# Mutational analysis of a nanobody against an Aha1-like domain

The target is an Activator of Hsp90 ATPase homologue 1/2-like C-terminal domain-containing protein from the Bacteroidota/Chlorobiota group, and the sequence used may represent one domain of it. The binder is a 121-residue nanobody. All structures and effects on binding come from computer models, not from measurement.

Target sequence: MAKKFKYNWKEFTLQAAFRGTPEKLFKMWTEPKLLCKWFLTGAKVELKKGGEYVFMWVNDAMESGKVLEVRKNSLFSFTFAGGKCDVKFRKSGKDCVVTLRQYGILTDESHKVGTHMGCQLGWTFFFANLKSVLESGTDLREFNPKHLKEGTVFY

Starting nanobody, numbered sequentially rather than by an antibody scheme: DVQLQESGGGSVQAGGSLTLSCTASGLGGRRYLLGWYRQAPGKERELIATISDAGNTFYKDSVQGRFIITRDNTGDNTKSTVTLQMNRLKPEDTAVYYCNTLRVRTGDETWGQGTRVTVSS

Co-folded model of the target and the binder:
């Protein structure tokens, strides 16, 4: 009795709770200095609709795009990896629930593997790193250039 | 401390070219993103172009294909010069242009004093 299941390759959603307020988590996602603590090694963000952003990661990969919408402390929406990301921030007691939806993902095999699976893996790691930095002060990213050149999966 | 010395700029007719230069010193052997912003009268400052120490570049759509950012680092990474070659200039490019550094990993920024560029029709 196998169920037919149709997986949606066009989008995915990740959600986690973090110690902090929506204001704190919104800043962690929108301010260059705070982005560098857990996600990036360089960032520029013009935090307004139509603003430009530039992200740079430990491995010197760069992504640029546009800010699509900003609602202070509740929504940061931007273009990403050929599609879009919406990052929502909601108070839950002493925590902030952050929900990331990435959507508009192309569905050919290259984008299924490279974008859908690749970004979902990457965002999952960085959600864990954000929690580690906020709760323990420990940054899980790899910074050793030798390991990065060898294709370490933990950025 | 990072110090920035900007040069270039001035007035030019539409269709002309200008080169802006910015020398960043006091880098301490560390890695930086270098770039240029501009601010037109009555408008917010906007990112125009940036370049990593690995040579990766970003250009704002309105300048893509007309502006070229390059950088030249000393071998010990204590000083860098970032250059913005601006070609086929339009009146809409009239602004004060600011050199900017962002320290890799920390996100700390330093800004130049600004260099005026005027493009007349």
């Amino acid at each position: 009795m196998a169920k037919k299941f149709k997986y949606n390759w066009k989008e995915f959603t990740l959600q986690a709770a973090f110690r902090g307020t929506p204001e704190k988590l919104f800043k962690m996602w929108t301010e260059p200095k705070l982005l560098c603590k857990w996600f990036l090694t360089g960032a520029k963000v013009e935090l307004k609709k139509g603003g430009e952003y530039v992200f740079m990661w430990v491995n010197d990969a760069m992504e640029s795009g546009k800010v699509l919408e900003v609602r202070k402390n509740s929504l940061f929406s931007f273009t990403f990896a050929g599609g879009k990301c919406d990052v929502k921030f909601r108070k839950s007691g002493k925590d902030c629930v952050v929900t990331l939806r990435q959507y508009g993902i192309l569905t050919d095999e290259s984008h299924k593997v490279g974008t859908h699976m690749g970004c979902q893996l990457g965002w999952t790691f960085f959600f864990a790193n954000l929690k580690s930095v906020l709760e323990s002060g420990t940054d899980l990213r790899e910074f050793n250039p030798k390991h990065l050149k060898e294709g370490t999966v933990f950025y | 401390d990072v110090q920035l010395q900007e040069s270039g700029g001035g007035s030019v007719q539409a269709g002309g070219s200008l080169t802006l230069s910015c020398t960043a010193s006091g880098l301490g052997g560390r890695r930086y993103l270098l770039g240029w912003y501009r601010q037109a009268p009555g408008k917010e400052r906007e990112l125009i172009a940036t370049i990593s120490d690995a040579g990766n570049t970003f250009y704002k759509d309105s300048v893509q294909g007309r502006f070229i950012i390059t950088r030249d680092n000393t071998g010990d990474n204590t000083k860098s010069t970032v250059t913005l070659q601006m070609n086929r200039l339009k009146p809409e490019d009239t602004a004060v242009y600011y050199c900017n550094t962002l320290r890799v990993r920390t996100g700390d920024e330093t800004w130049g004093q600004g260099t005026r560029v005027t493009v007349s029709s």

The site lies mainly on β-strands, where the target's G42, V54, M56 and M62 offer a nonpolar surface among charged residues such as K44, E52, D60 and K66. A helix alongside contributes K33. The starting nanobody meets this site with all three complementarity-determining regions (CDRs) and part of its framework. It is the first lead, and each design is built on and compared with the current lead.

## Design 1: F58Y and G107Y

In CDR2, F58 rests against target E52, V54 and S64, while G107 in CDR3 only grazes target K33 and C36. Changing both to tyrosine brings a large predicted loss, and the starting nanobody remains the lead. No reliable binding pose emerges, so contacts cannot explain the result. Either the added hydroxyl or the new ring beside the helix could crowd the interface.

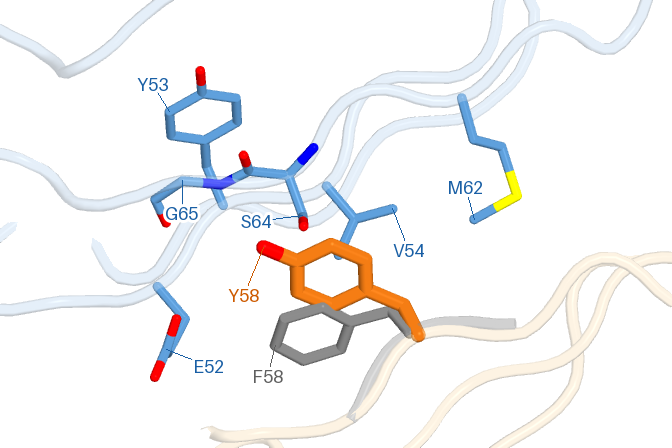
F58Y laid onto the earlier design's pose, with the old side chain gray, the new one orange, and target E52, Y53, V54, M62, S64 and G65 blue. In every panel, a dashed line is a polar contact in that particular model; the discussion ignores those that don't recur across predictions.

## Design 2: S52V

S52 of CDR2, which makes only glancing contact with target M56 and M62, becomes valine. Predicted affinity is higher, and this design becomes the current lead.

V52 settles against target M62, as does binder F58, and binder K60 gains a salt bridge to target E46. Binder D53 no longer sits near the like-charged target D60, although hydrogen bonds to target E46 and D60 are lost. Better nonpolar coverage of the methionine plausibly helps, but the wider rearrangement may also contribute.

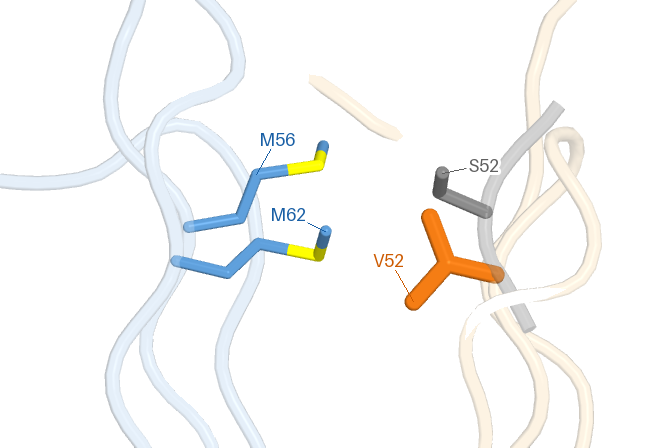
S52V beside target M56 and M62.

## Design 3: V104F and D108V

Within CDR3, V104 lies against target T41 and M56, and D108 forms a salt bridge with target K33. With phenylalanine and valine in their respective places, the design underperforms badly in silico and is set aside. The complex cannot be modelled with confidence. An oversized ring, the removal of a charge pair, or both may be responsible.

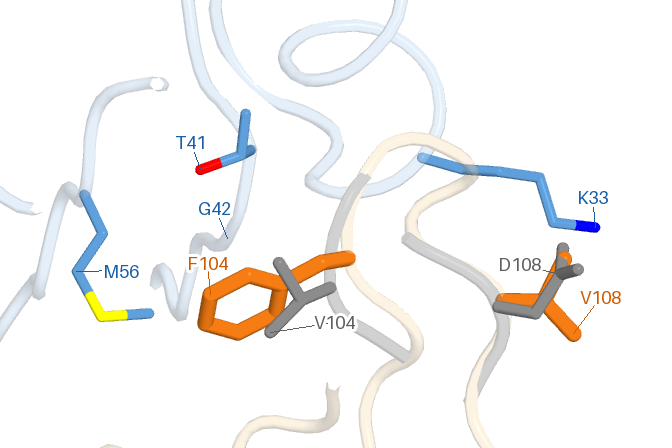
V104F and D108V with target K33, T41, G42 and M56.

## Design 4: L102E and G107A

This CDR3 pair replaces L102, which contacts target G42, with glutamate, and G107, which skims target P32, K33 and C36, with alanine. The result is a large predicted gain, and both mutations join S52V in the lead.

E102 forms a salt bridge with target K44 and a hydrogen bond to the backbone of A43, while the A107 methyl group fits against target P32 and K33. The hydrogen bonds to target E46 and D60 also return. Glutamate probably satisfies polar groups that leucine cannot, and alanine may fill a small gap, though this comparison cannot divide the credit.

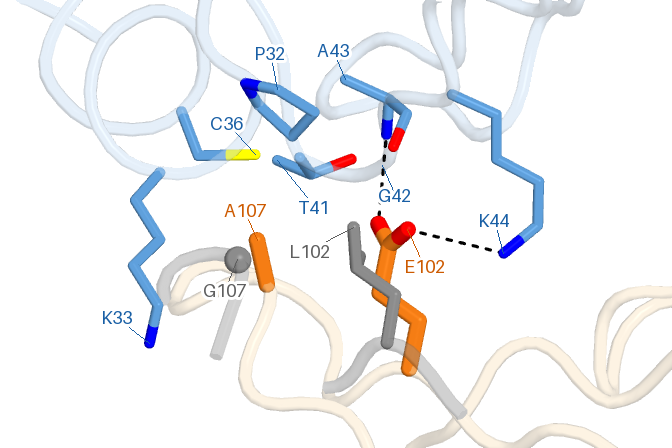
L102E and G107A with target P32, K33, C36 and T41 through K44.

## Design 5: E102L

Binder E102, the partner of target A43 and K44, reverts to leucine while A107 stays. Predicted affinity is lower, so the lead keeps its glutamate. Leucine hardly reaches target G42, A43 and K44 and makes neither polar bond. This single mutation isolates a contribution from E102, most likely through the pairing of its carboxylate with the lysine and the strand backbone.

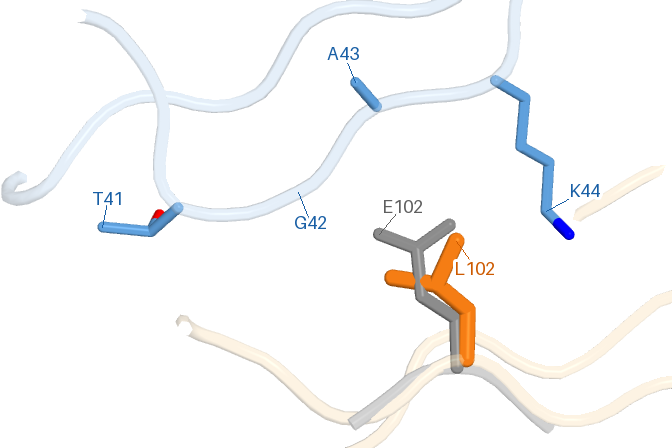
E102L opposite target T41, G42, A43 and K44.

## Design 6: V104L

Leucine lengthens the CDR3 side chain at 104, where valine touches target T41 and M56. Predicted affinity is essentially unchanged, and the lead retains valine. L104 keeps only the M56 contact. Elsewhere, binder E109 gains a salt bridge to target K44, while binder L33 loses touch with target M56 and binder N56 loses its hydrogen bond. These shifts may cancel, leaving either aliphatic residue acceptable.

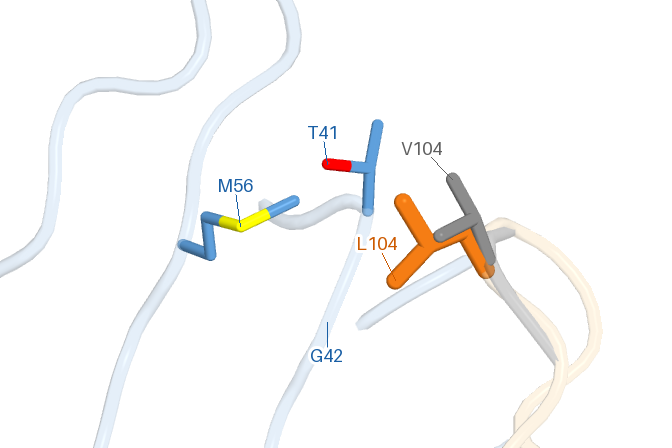
V104L near target T41, G42 and M56.

## Design 7: V52S and A54R

In CDR2, V52, now resting on target M56, returns to serine, and A54, at the fringe of target D60, becomes arginine. The design outperforms the current lead in silico and replaces it, carrying A54R, L102E and G107A forward.

R54 lies along target D60 and forms a salt bridge with it, whereas S52 only brushes the two methionines. Since valine was earlier preferred at 52, the gain probably comes from a polar side chain reaching D60, although A54R is not tested alone.

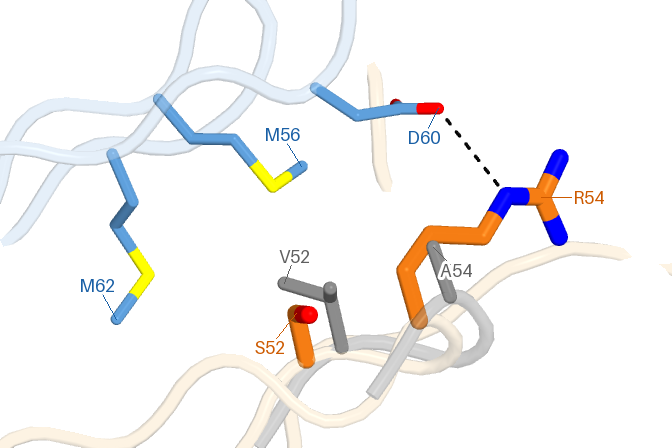
V52S and A54R with target M56, D60 and M62.

## Design 8: N56P and A107G

N56 in CDR2 hydrogen-bonds to the backbone of target D60 and contacts M62, and A107 in CDR3 sits against target P32 and K33. Substituting proline and glycine, respectively, gives a predicted loss, and neither is kept.

P56 still touches target M62 but cannot donate the hydrogen bond, and G107 has little contact with the helix. The salt bridge from binder K60 to target E52 also disappears. The missing methyl group and proline's constraint on the loop are both possible causes.

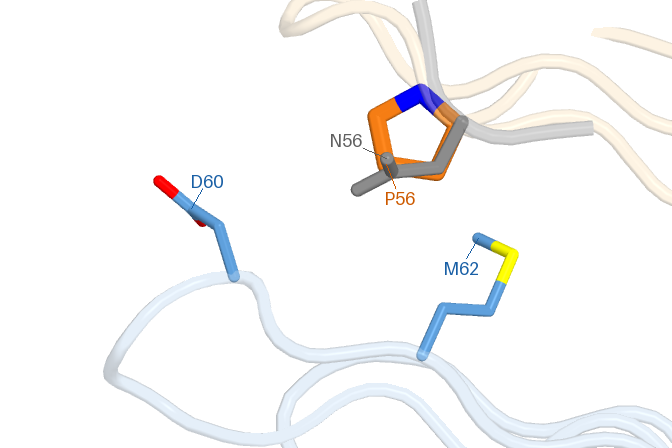
N56P next to target D60 and M62.

## Design 9: A107Y and E109T

Here tyrosine replaces A107, which contacts target P32 and K33, and threonine replaces E109, a CDR3 residue only marginally touching target K44. Predicted affinity is far lower, and the lead stands.

Y107 meets the same helix residues, T109 makes no persistent contact, and binder D108 loses its salt bridge to target K33. The ring may displace that neighbouring pair, although removing a negative charge near target K44 could also matter.

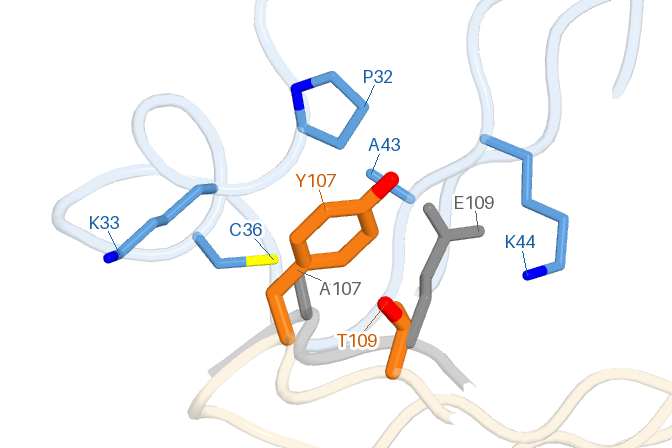
A107Y and E109T with target P32, K33, C36, A43 and K44.

## Design 10: R54N

R54, the CDR2 residue salt-bridged to target D60, is exchanged for neutral asparagine. The two designs perform about equally in silico, and arginine stays. N54 remains against D60 and hydrogen-bonds to it, while binder E109 gains a salt bridge to target K44. A hydrogen-bond donor therefore seems sufficient at this position, even without a positive charge.

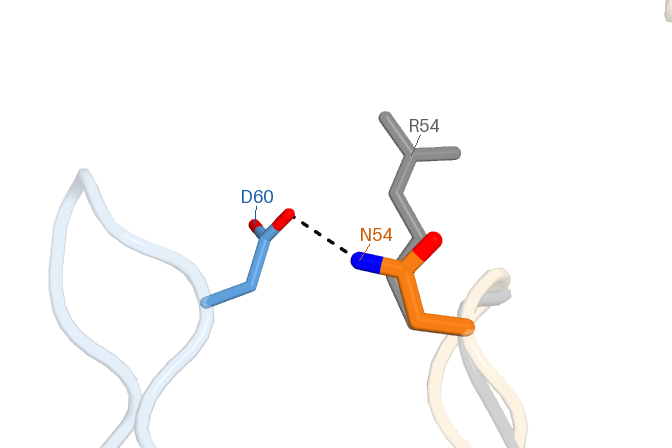
R54N facing target D60.

## Design 11: L33D

L33 in CDR1 covers target G42 and M56 and is mutated to aspartate. A large predicted loss follows, so leucine is retained. Modelling yields no trustworthy arrangement of the two proteins. The likely reason is that aspartate removes a hydrophobic contact and places a charge on a nonpolar surface, where little compensates for its loss of water.

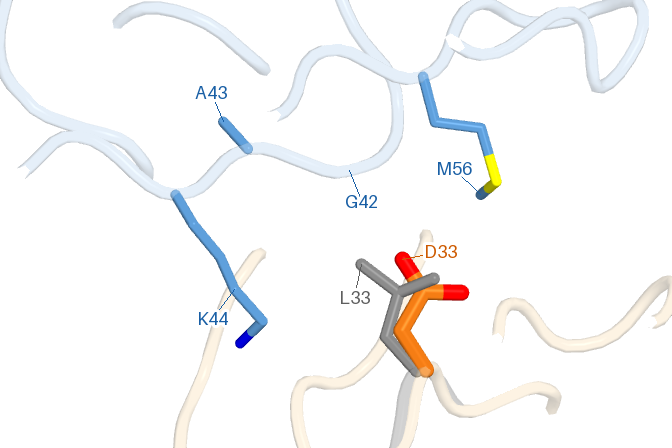
L33D laid onto the earlier design's pose, with target G42, A43, K44 and M56.

## Design 12: E102Y and V104L

In CDR3, tyrosine replaces E102, which bonds to target A43 and K44, and leucine replaces V104, which lies on target T41 and M56. This combination underperforms the current lead by a wide margin in silico and is dropped.

Y102 spreads over target G42, A43 and K44 and preserves the backbone hydrogen bond, but not the salt bridge. L104 keeps valine's contacts, while binder L33 and T50 lose theirs with target G42 and V54, respectively. Because V104L alone is roughly neutral, tyrosine is the likelier cause, through lost charge, added bulk or both.

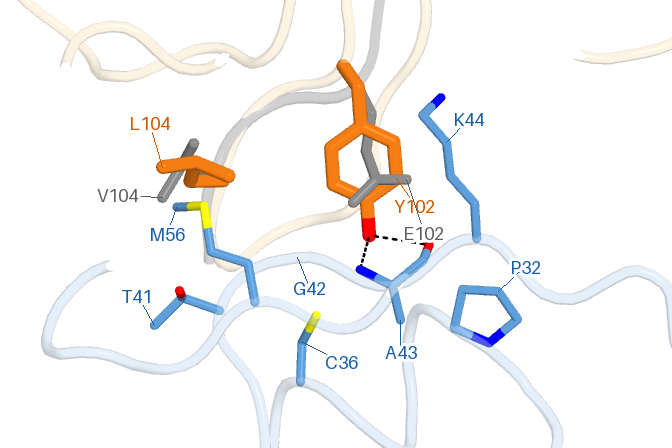
E102Y and V104L with target P32, C36, T41 through K44, and M56.

## Design 13: N56Y and E109D

Binder N56, which engages target M62 and the D60 backbone, becomes tyrosine, and binder E109, at the edge of target K44, shortens to aspartate. Predicted affinity is much lower, leaving the lead unchanged. Y56 touches M62 without the hydrogen bond, and D109 has no stable partner. These modest contact changes do not explain so large a loss, though ring bulk or the acid's shorter reach may play a part.

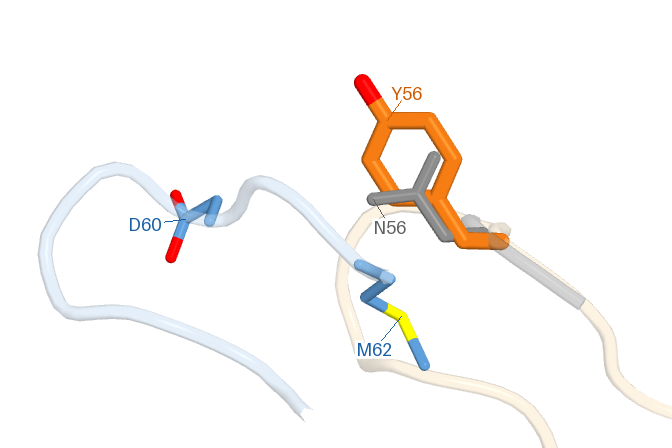
N56Y beside target D60 and M62.

## Design 14: N56S

Serine shortens the CDR2 side chain at 56, where asparagine contacts target M62 and bonds to the backbone of target D60. There is no clear predicted gain or loss, and the lead keeps asparagine. S56 preserves only the M62 contact, which suggests that the hydrogen bond is dispensable when the residue stays small and polar.

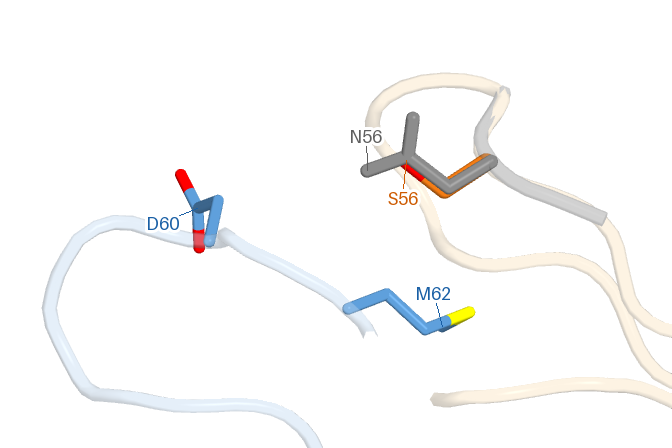
N56S with target D60 and M62.

## Design 15: E102W and A107W

Tryptophan is placed at two CDR3 positions: E102, bonded to target A43 and K44, and A107, seated against target P32 and K33. The predicted loss is large, and neither mutation is adopted. No dependable pose is available to interpret. Crowding and loss of the charge pair are plausible causes, consistent with the designs carrying tyrosine at these positions.

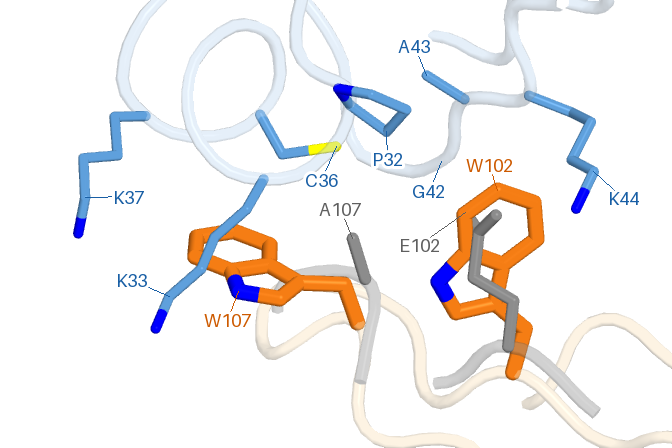
E102W and A107W with target P32, K33, C36, K37, G42, A43 and K44.

## The final design: A54R, L102E and G107A

Design 7 is the best overall, with a confidently modelled interface and a predicted affinity far higher than that of the starting nanobody.

Final sequence: DVQLQESGGGSVQAGGSLTLSCTASGLGGRRYLLGWYRQAPGKERELIATISDRGNTFYKDSVQGRFIITRDNTGDNTKSTVTLQMNRLKPEDTAVYYCNTERVRTADETWGQGTRVTVSS

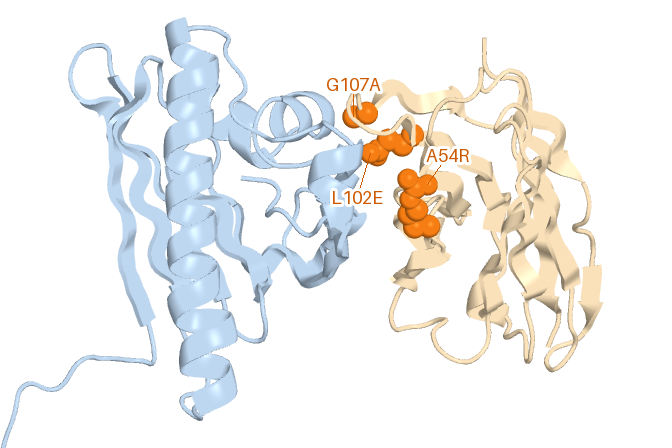
The final complex, with the target pale blue, the binder pale orange, and the side chains of A54R, L102E and G107A as orange spheres.

## What the predictions favor

The predictions favor nonpolar contacts over the target's strands, bordered by matched polar groups. Binder L33 covers target G42 and M56, F58 lies over target V54, and valine or leucine at 104 meets target M56. Around them, the modelled interface pairs binder R31, E44, K60, D61 and D108 with target D60, K48, E52, K66 and K33, respectively, though none of these pairs is tested in isolation.

The best-supported improvement is glutamate at binder position 102, facing target K44 and the A43 backbone. Position 54 appears to suit a donor that reaches target D60, either arginine or asparagine, and position 56 accepts asparagine or serine. Alanine appears best at 107, against the helix, although it is only ever changed alongside another residue. Valine at 52 gives a predicted gain alone but is untested together with R54.

The predictions argue against an acid at binder position 33 and against giving up the acid at 102. They also caution against added aromatic bulk: every design that introduces a ring at 56, 102, 104 or 107 shows a large predicted loss, although each carries a second mutation that may share the blame.